Reading a nanobody interface one change at a time

A tyrosine on a strand of the target offers a binder both an aromatic ring to lean on and a backbone to pair with. It belongs to the Pesticidal crystal protein Cry22Aa Ig-like domain-containing protein from Bacteroidota, and the binder is a 125-residue nanobody. All the structures and outcomes here are predicted by a model, and none comes from an experiment.

Target sequence: MKNVKYLLLTLMAVTLLISACKKDDNADKAKPFIEVLGYDPVYTALGLPYIDAGALAWDITATGDTVDITSRLVTQNNVDTQVAGTYEVTYNVTDEAGNAADERKRQVKVVIGK

Starting nanobody: EVQLVESGGGLVQPGGSLRLSCAASGFTFRSYAMSWVRQAPGKGLEWVATINPQGNEKYYVDSVKGRFTISRDNAKKSLYLQMNSLRAEDTAVYYCAGPDNWYGGVTILLFFDHRGQGTLVTVSS

Numbering runs sequentially along each chain and follows no antibody scheme. Each trial alters the parent sequence, meaning the best design so far, and is compared with it.

Trial 1 makes the change Y103E in the binder's CDR3 loop. The starting design cannot be placed reliably on the target, so the tyrosine's contacts are unknown. Predicted affinity rises, and the change is kept. E103 only grazes target V42, Y43, I51 and A53, too little contact to explain the gain.

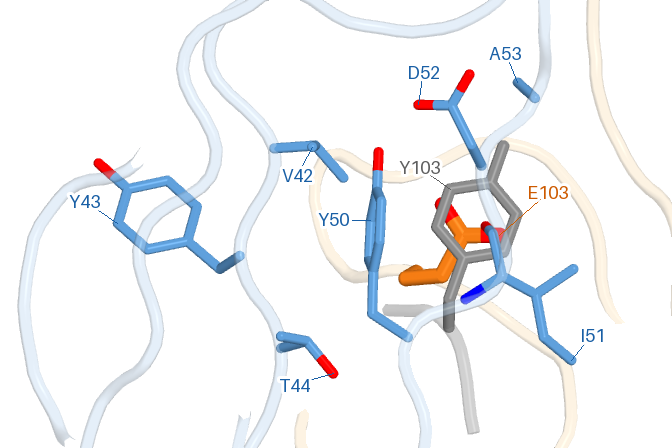
Y103E, with the old side chain in gray, the new one in orange, and target residues including V42, Y43, I51 and A53 in blue. Each close-up shows one of several predicted models, with close polar atoms joined by dashes; the text follows the consensus of the predictions, so the two can differ.

Next door, trial 2 tests W102P, removing a tryptophan that lies against target Y43, T44 and V111. The change is expected to hurt, so W102 stays. The variant has no dependable pose, probably because proline's small ring cannot cover the surface that the broad indole does.

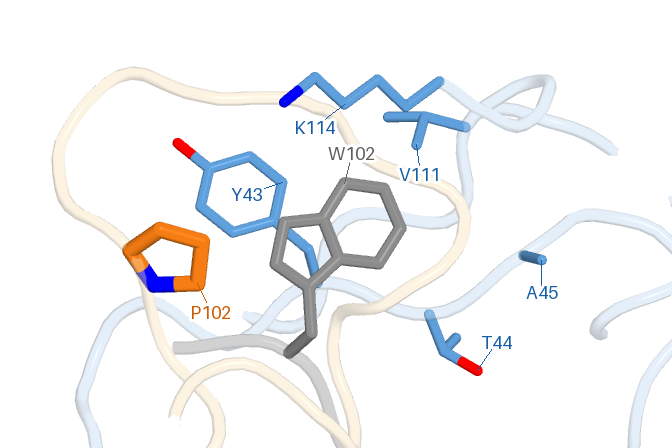
W102P laid onto the parent's pose, near target Y43, T44 and V111.

Trial 3 moves to CDR1 with A33V, where the alanine makes no consistent contact. The variant is a better predicted binder and becomes the parent sequence. V33 rests against target A53, which suggests that its extra methyl groups bridge a small nonpolar gap.

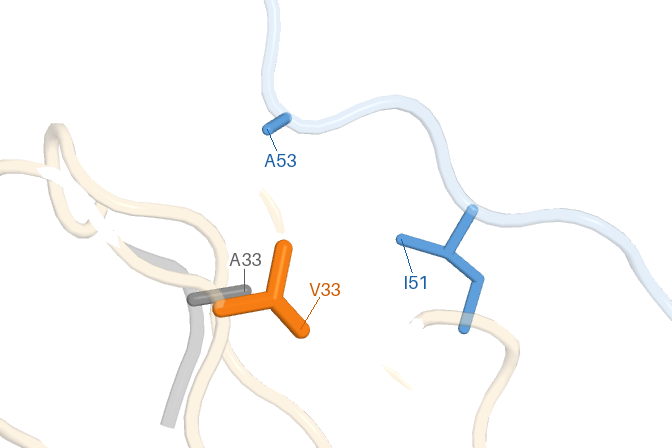
A33V beside target I51 and A53.

In trial 4, S31Y replaces a CDR1 serine whose backbone hydrogen-bonds to that of target G38. Predicted affinity is essentially unchanged, and the serine remains. Y31 keeps the backbone bond, adds a hydrogen bond to target E35 and leans on target L37. These additions may only repay the cost of immobilizing and desolvating a larger side chain.

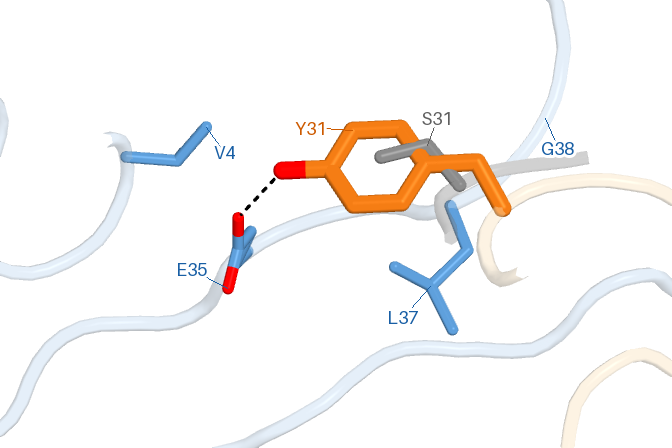
S31Y with target E35, L37 and G38.

Trial 5, Y59H, alters a CDR2 tyrosine that sits against target I51. The two designs are about level by the score, and Y59 is retained. Histidine meets the same isoleucine, so one flat ring seems able to stand in for another.

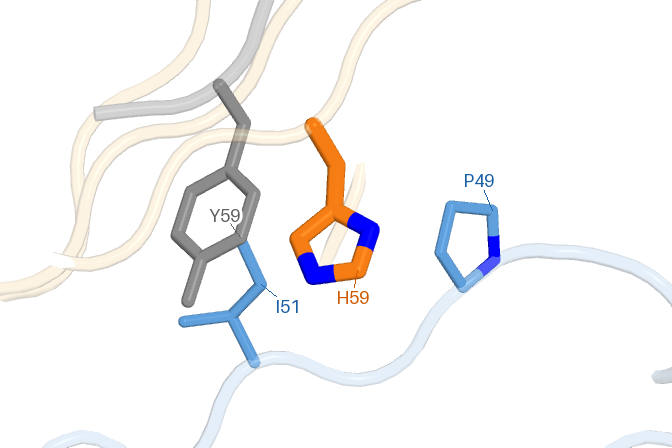
Y59H next to target P49 and I51.

Trial 6 introduces P99F in CDR3, where the proline lies against target Y39. Predicted affinity falls sharply, and the change is dropped. The nanobody can no longer be placed with confidence. Phenylalanine may be too bulky here, or the loop may depend on proline's restricted backbone.

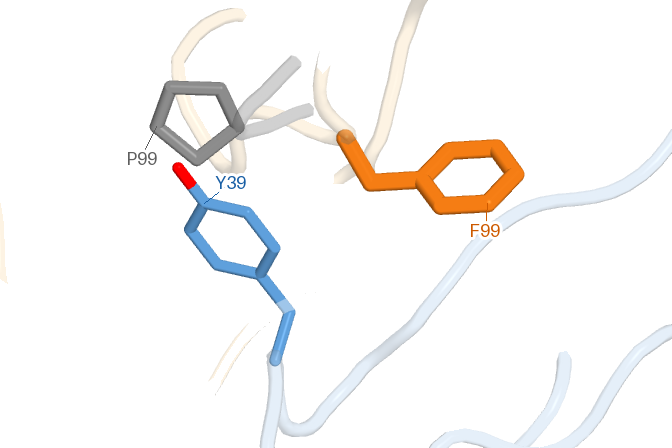
P99F laid onto the parent's pose beside target Y39.

With R30M, trial 7 replaces a CDR1 arginine that forms a salt bridge with target E35. The variant is inferior by the score and is set aside. M30 finds no steady partner, the pose shifts, and binder Q54 leaves target L56. The charge pair probably helps hold this side of the interface in position, which a neutral methionine cannot do.

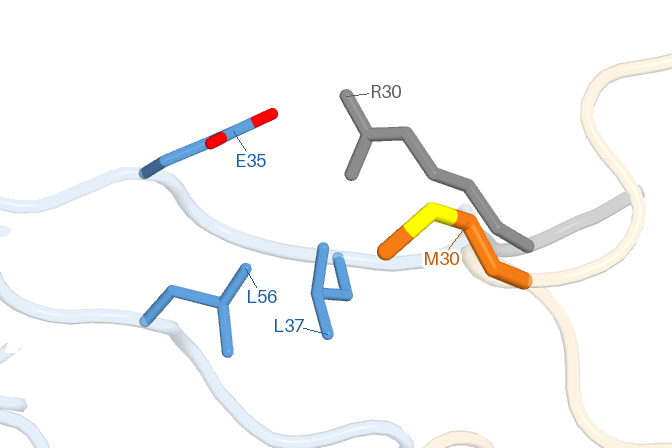
R30M with target E35, L37 and L56.

Trial 8 is N101W. This CDR3 asparagine nestles against target Y39 and Y43 and shares a backbone hydrogen bond with the latter. The result is a poorer predicted binder, so N101 stays. The nanobody shifts, leaving the tryptophan just brushing target L48. A large ring apparently does not fit where the compact residue does.

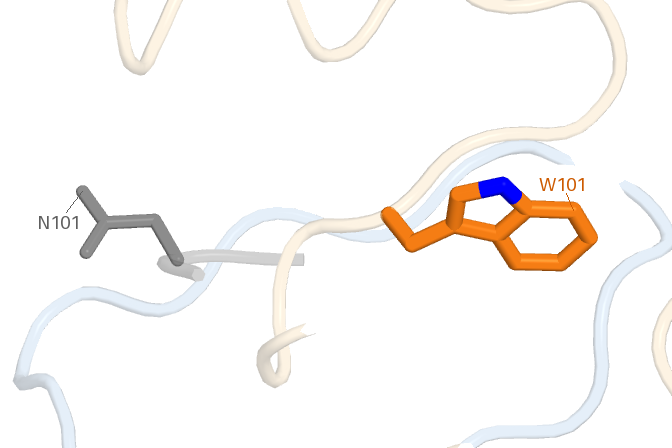
N101W with the old binder laid onto the new pose and no target residue near enough to draw.

Trial 9 makes F111I at a CDR3 phenylalanine that only skims target K114. The change is expected to help and is carried forward. I111 sits more firmly against that lysine, while binder W102 gains contact with target A45 and binder T107 with target L48. The smaller, branched side chain may let the loop settle differently.

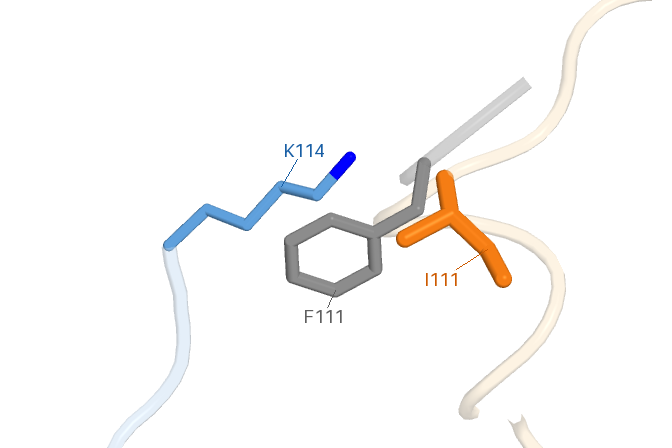
F111I near target K114, with the old binder laid onto the new pose.

Trial 10 combines E57Q/K58I/E103Y/I108F. In the parent sequence, E57 and K58 of CDR2 and I108 of CDR3 have no lasting contacts, while E103 by now lies against target V42 and Y50 and pairs with the backbone of target Y43. The combination is superior by the score, and all four changes are adopted.

Q57 rests on target I51 and hydrogen-bonds to the backbone of target D52, whereas I58 hardly reaches that isoleucine. The restored Y103 keeps the contact with target V42 and the backbone pairing, and adds a hydrogen bond to the backbone of target Y39. F108 meets target A45. Elsewhere, binder N52 bonds to the backbone of target D52 and binder Y59 reaches target P49, though binder W102, V106 and T107 lose target A45, L48 and T44, respectively. The new bonds and packing plausibly outweigh the losses, but no single change can take the credit, including the reversal of trial 1.

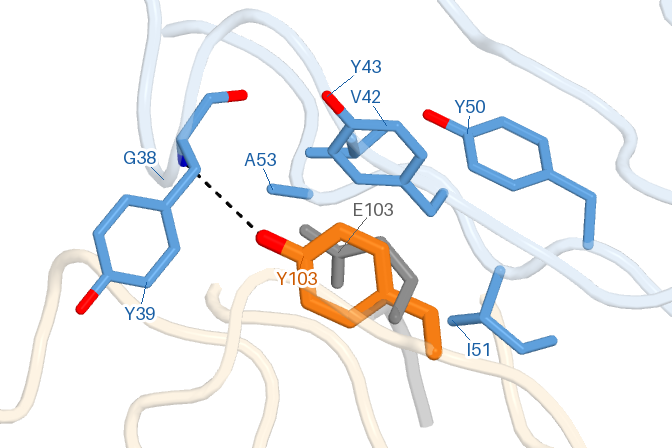
E103Y among target Y39, V42, Y43 and Y50.

In trial 11, Q54Y replaces a CDR2 glutamine lying along target L56. Predicted affinity falls, and the glutamine is kept. Y54 holds no consistent contact, although binder Y103 gains a backbone hydrogen bond to target T44. A rigid ring may be unable to follow the leucine's surface as a flexible chain can.

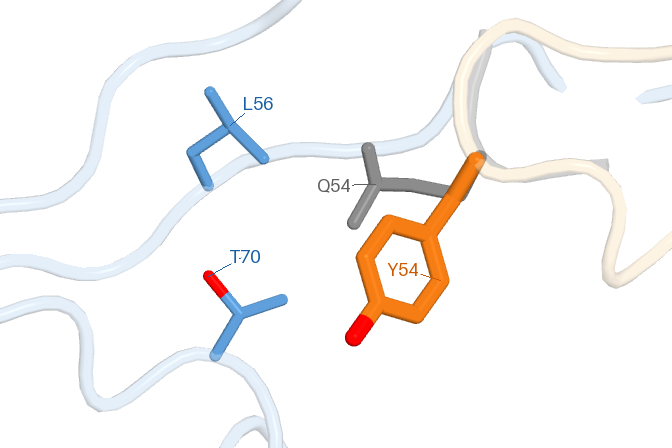
Q54Y with target L56 and T70.

Trial 12 tests P53W/D100M/Y103R/F108Q. Binder P53 sits against target L37 and A53, D100 grazes target Y39, Y103 engages target Y39, V42 and Y43, and F108 covers target A45. This is a far poorer predicted binder, and the parent sequence stands. No reliable pose emerges. Crowding at position 53 and the loss of two aromatic rings are possible causes that this trial cannot separate.

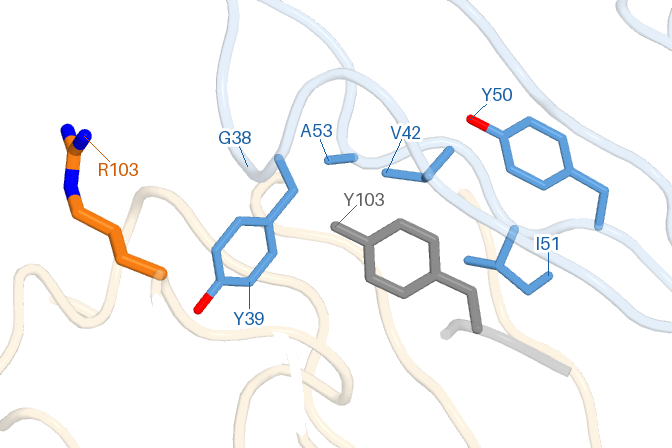
Y103R laid onto the parent's pose, near target Y39, V42 and Y50.

Trial 13 brings together R30N/P99S/W102M/Y103P. The old residues supply, in order, the salt bridge to target E35, packing against target Y39, cover for target Y43, T44 and V111, and contacts with target Y39, V42 and Y43. The set is expected to hurt greatly and is discarded. The pose is again uncertain. Proline at 103 has no amide hydrogen to offer in backbone pairing, but any of the four changes could contribute.

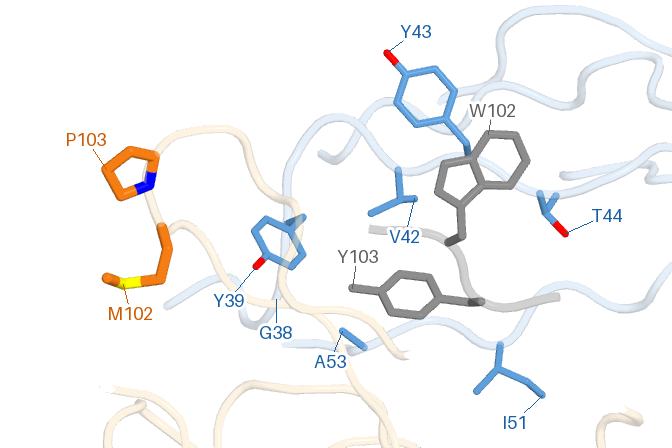
Y103P and W102M laid onto the parent's pose, near target Y39, V42, Y43 and T44.

Trial 14, Y59M, revisits a tyrosine that now touches both target P49 and I51. By the score the variant is inferior, so Y59 remains. Methionine reaches both partners and binder V106 gains target L48, but binder N52 loses its bond to target D52. Since histidine is tolerated in an earlier parent, a flat ring may support CDR2 better than a flexible chain.

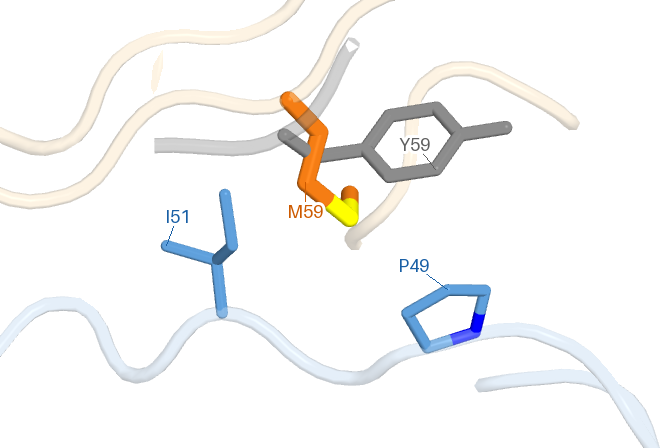
Y59M beside target P49 and I51.

Trial 15 applies Y32R to a CDR1 tyrosine lying over target G38 and Y39. Predicted affinity falls steeply, and the change is not kept. R32 retains only target Y39. Binder S31 and Y103 gain packing with target L37 and Y43, respectively, but binder N52 and Q57 lose their bonds to target D52, and Q57 also leaves target I51. The ring may seat the nanobody so that CDR2 can reach its partners.

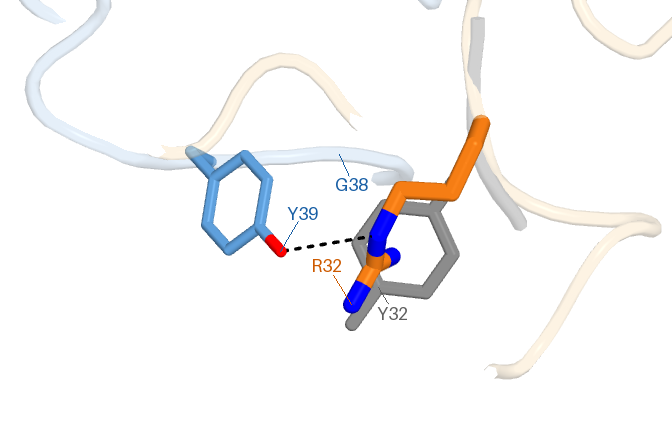
Y32R with target G38 and Y39.

Trial 16 makes Y32L/V33I/Q57H/N101F. Beforehand, Y32 contacts target G38 and Y39, V33 target A53, Q57 target I51 and D52, and N101 target Y39 and Y43. The variant is far inferior by the score and is dropped. In a shifted pose, L32 touches target Y39 and I33 target I51 and A53, while H57 and F101 have no stable partners. Binder N52 loses its bond to target D52, and binder W102 comes off target Y43 and T44. Bulk at 101 also accompanies a shift in trial 8, making it a suspect, though its effect is not isolated here.

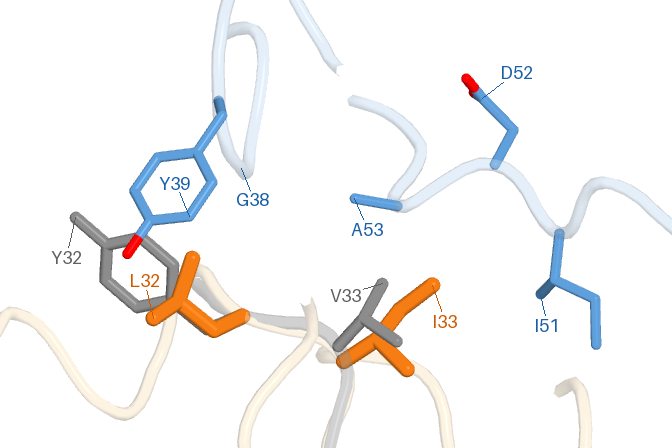
V33I and Y32L with target G38, Y39, I51 and A53.

Trial 17 tries W102P in the current parent sequence, where the tryptophan still spans target Y43, T44 and V111. The variant is a much poorer predicted binder, and W102 stays. Proline merely brushes target Y39, V42 and Y43. Binder D100 gains contact with target Y39, but binder N52 and Q57 lose their hold on the target. Together with trial 2, this suggests that the indole anchors the wider interface.

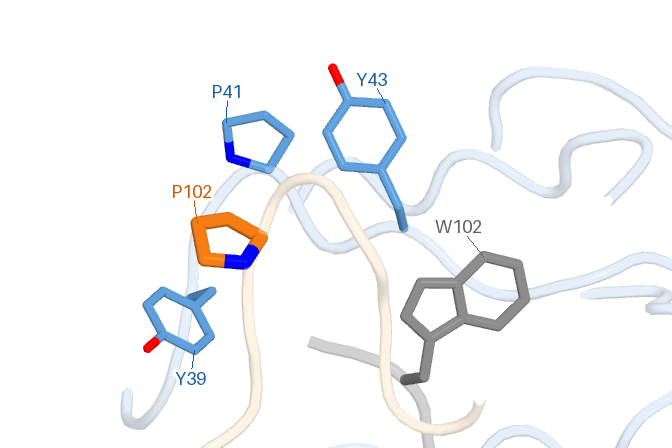
W102P near target Y39, P41 and Y43, with the old binder laid onto the new pose.

The best design overall comes from trial 10. It differs from the start by A33V/E57Q/K58I/I108F/F111I, is a far better predicted binder, and has a confidently modelled interface.

Its sequence: EVQLVESGGGLVQPGGSLRLSCAASGFTFRSYVMSWVRQAPGKGLEWVATINPQGNQIYYVDSVKGRFTISRDNAKKSLYLQMNSLRAEDTAVYYCAGPDNWYGGVTFLLIFDHRGQGTLVTVSS

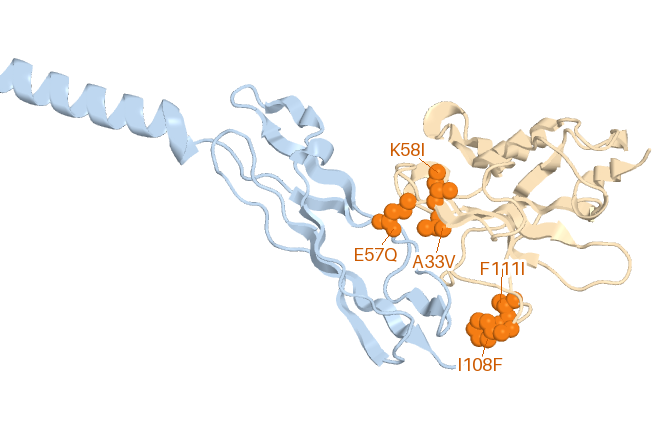
The whole final complex, with the target in pale blue, the binder in pale orange and the side chains that differ from the start as orange spheres.

The predictions favor a binder whose CDR3 pairs with the backbone of target Y43 through positions 101 and 103. They prefer proline at 99, a compact asparagine at 101 and a broad tryptophan at 102. The best design has tyrosine at 103, though glutamate also supports the pairing, and phenylalanine at 108 against target A45. Isoleucine is preferred to phenylalanine at 111, perhaps indirectly, since it is not among the final contacts.

In CDR1, the predictions favor a positive charge at 30 for target E35, an aromatic ring at 32 over target G38 and Y39, and valine at 33 against target A53. In CDR2, the favored arrangement has proline at 53, glutamine at 54 along target L56, amides at 52 and 57 bonding to the backbone of target D52, and a ring at 59 beside target P49 and I51. The changes to avoid are large aromatics at 54, 99 or 101, proline at 102, arginine at 32, methionine at 59 and loss of the charge at 30.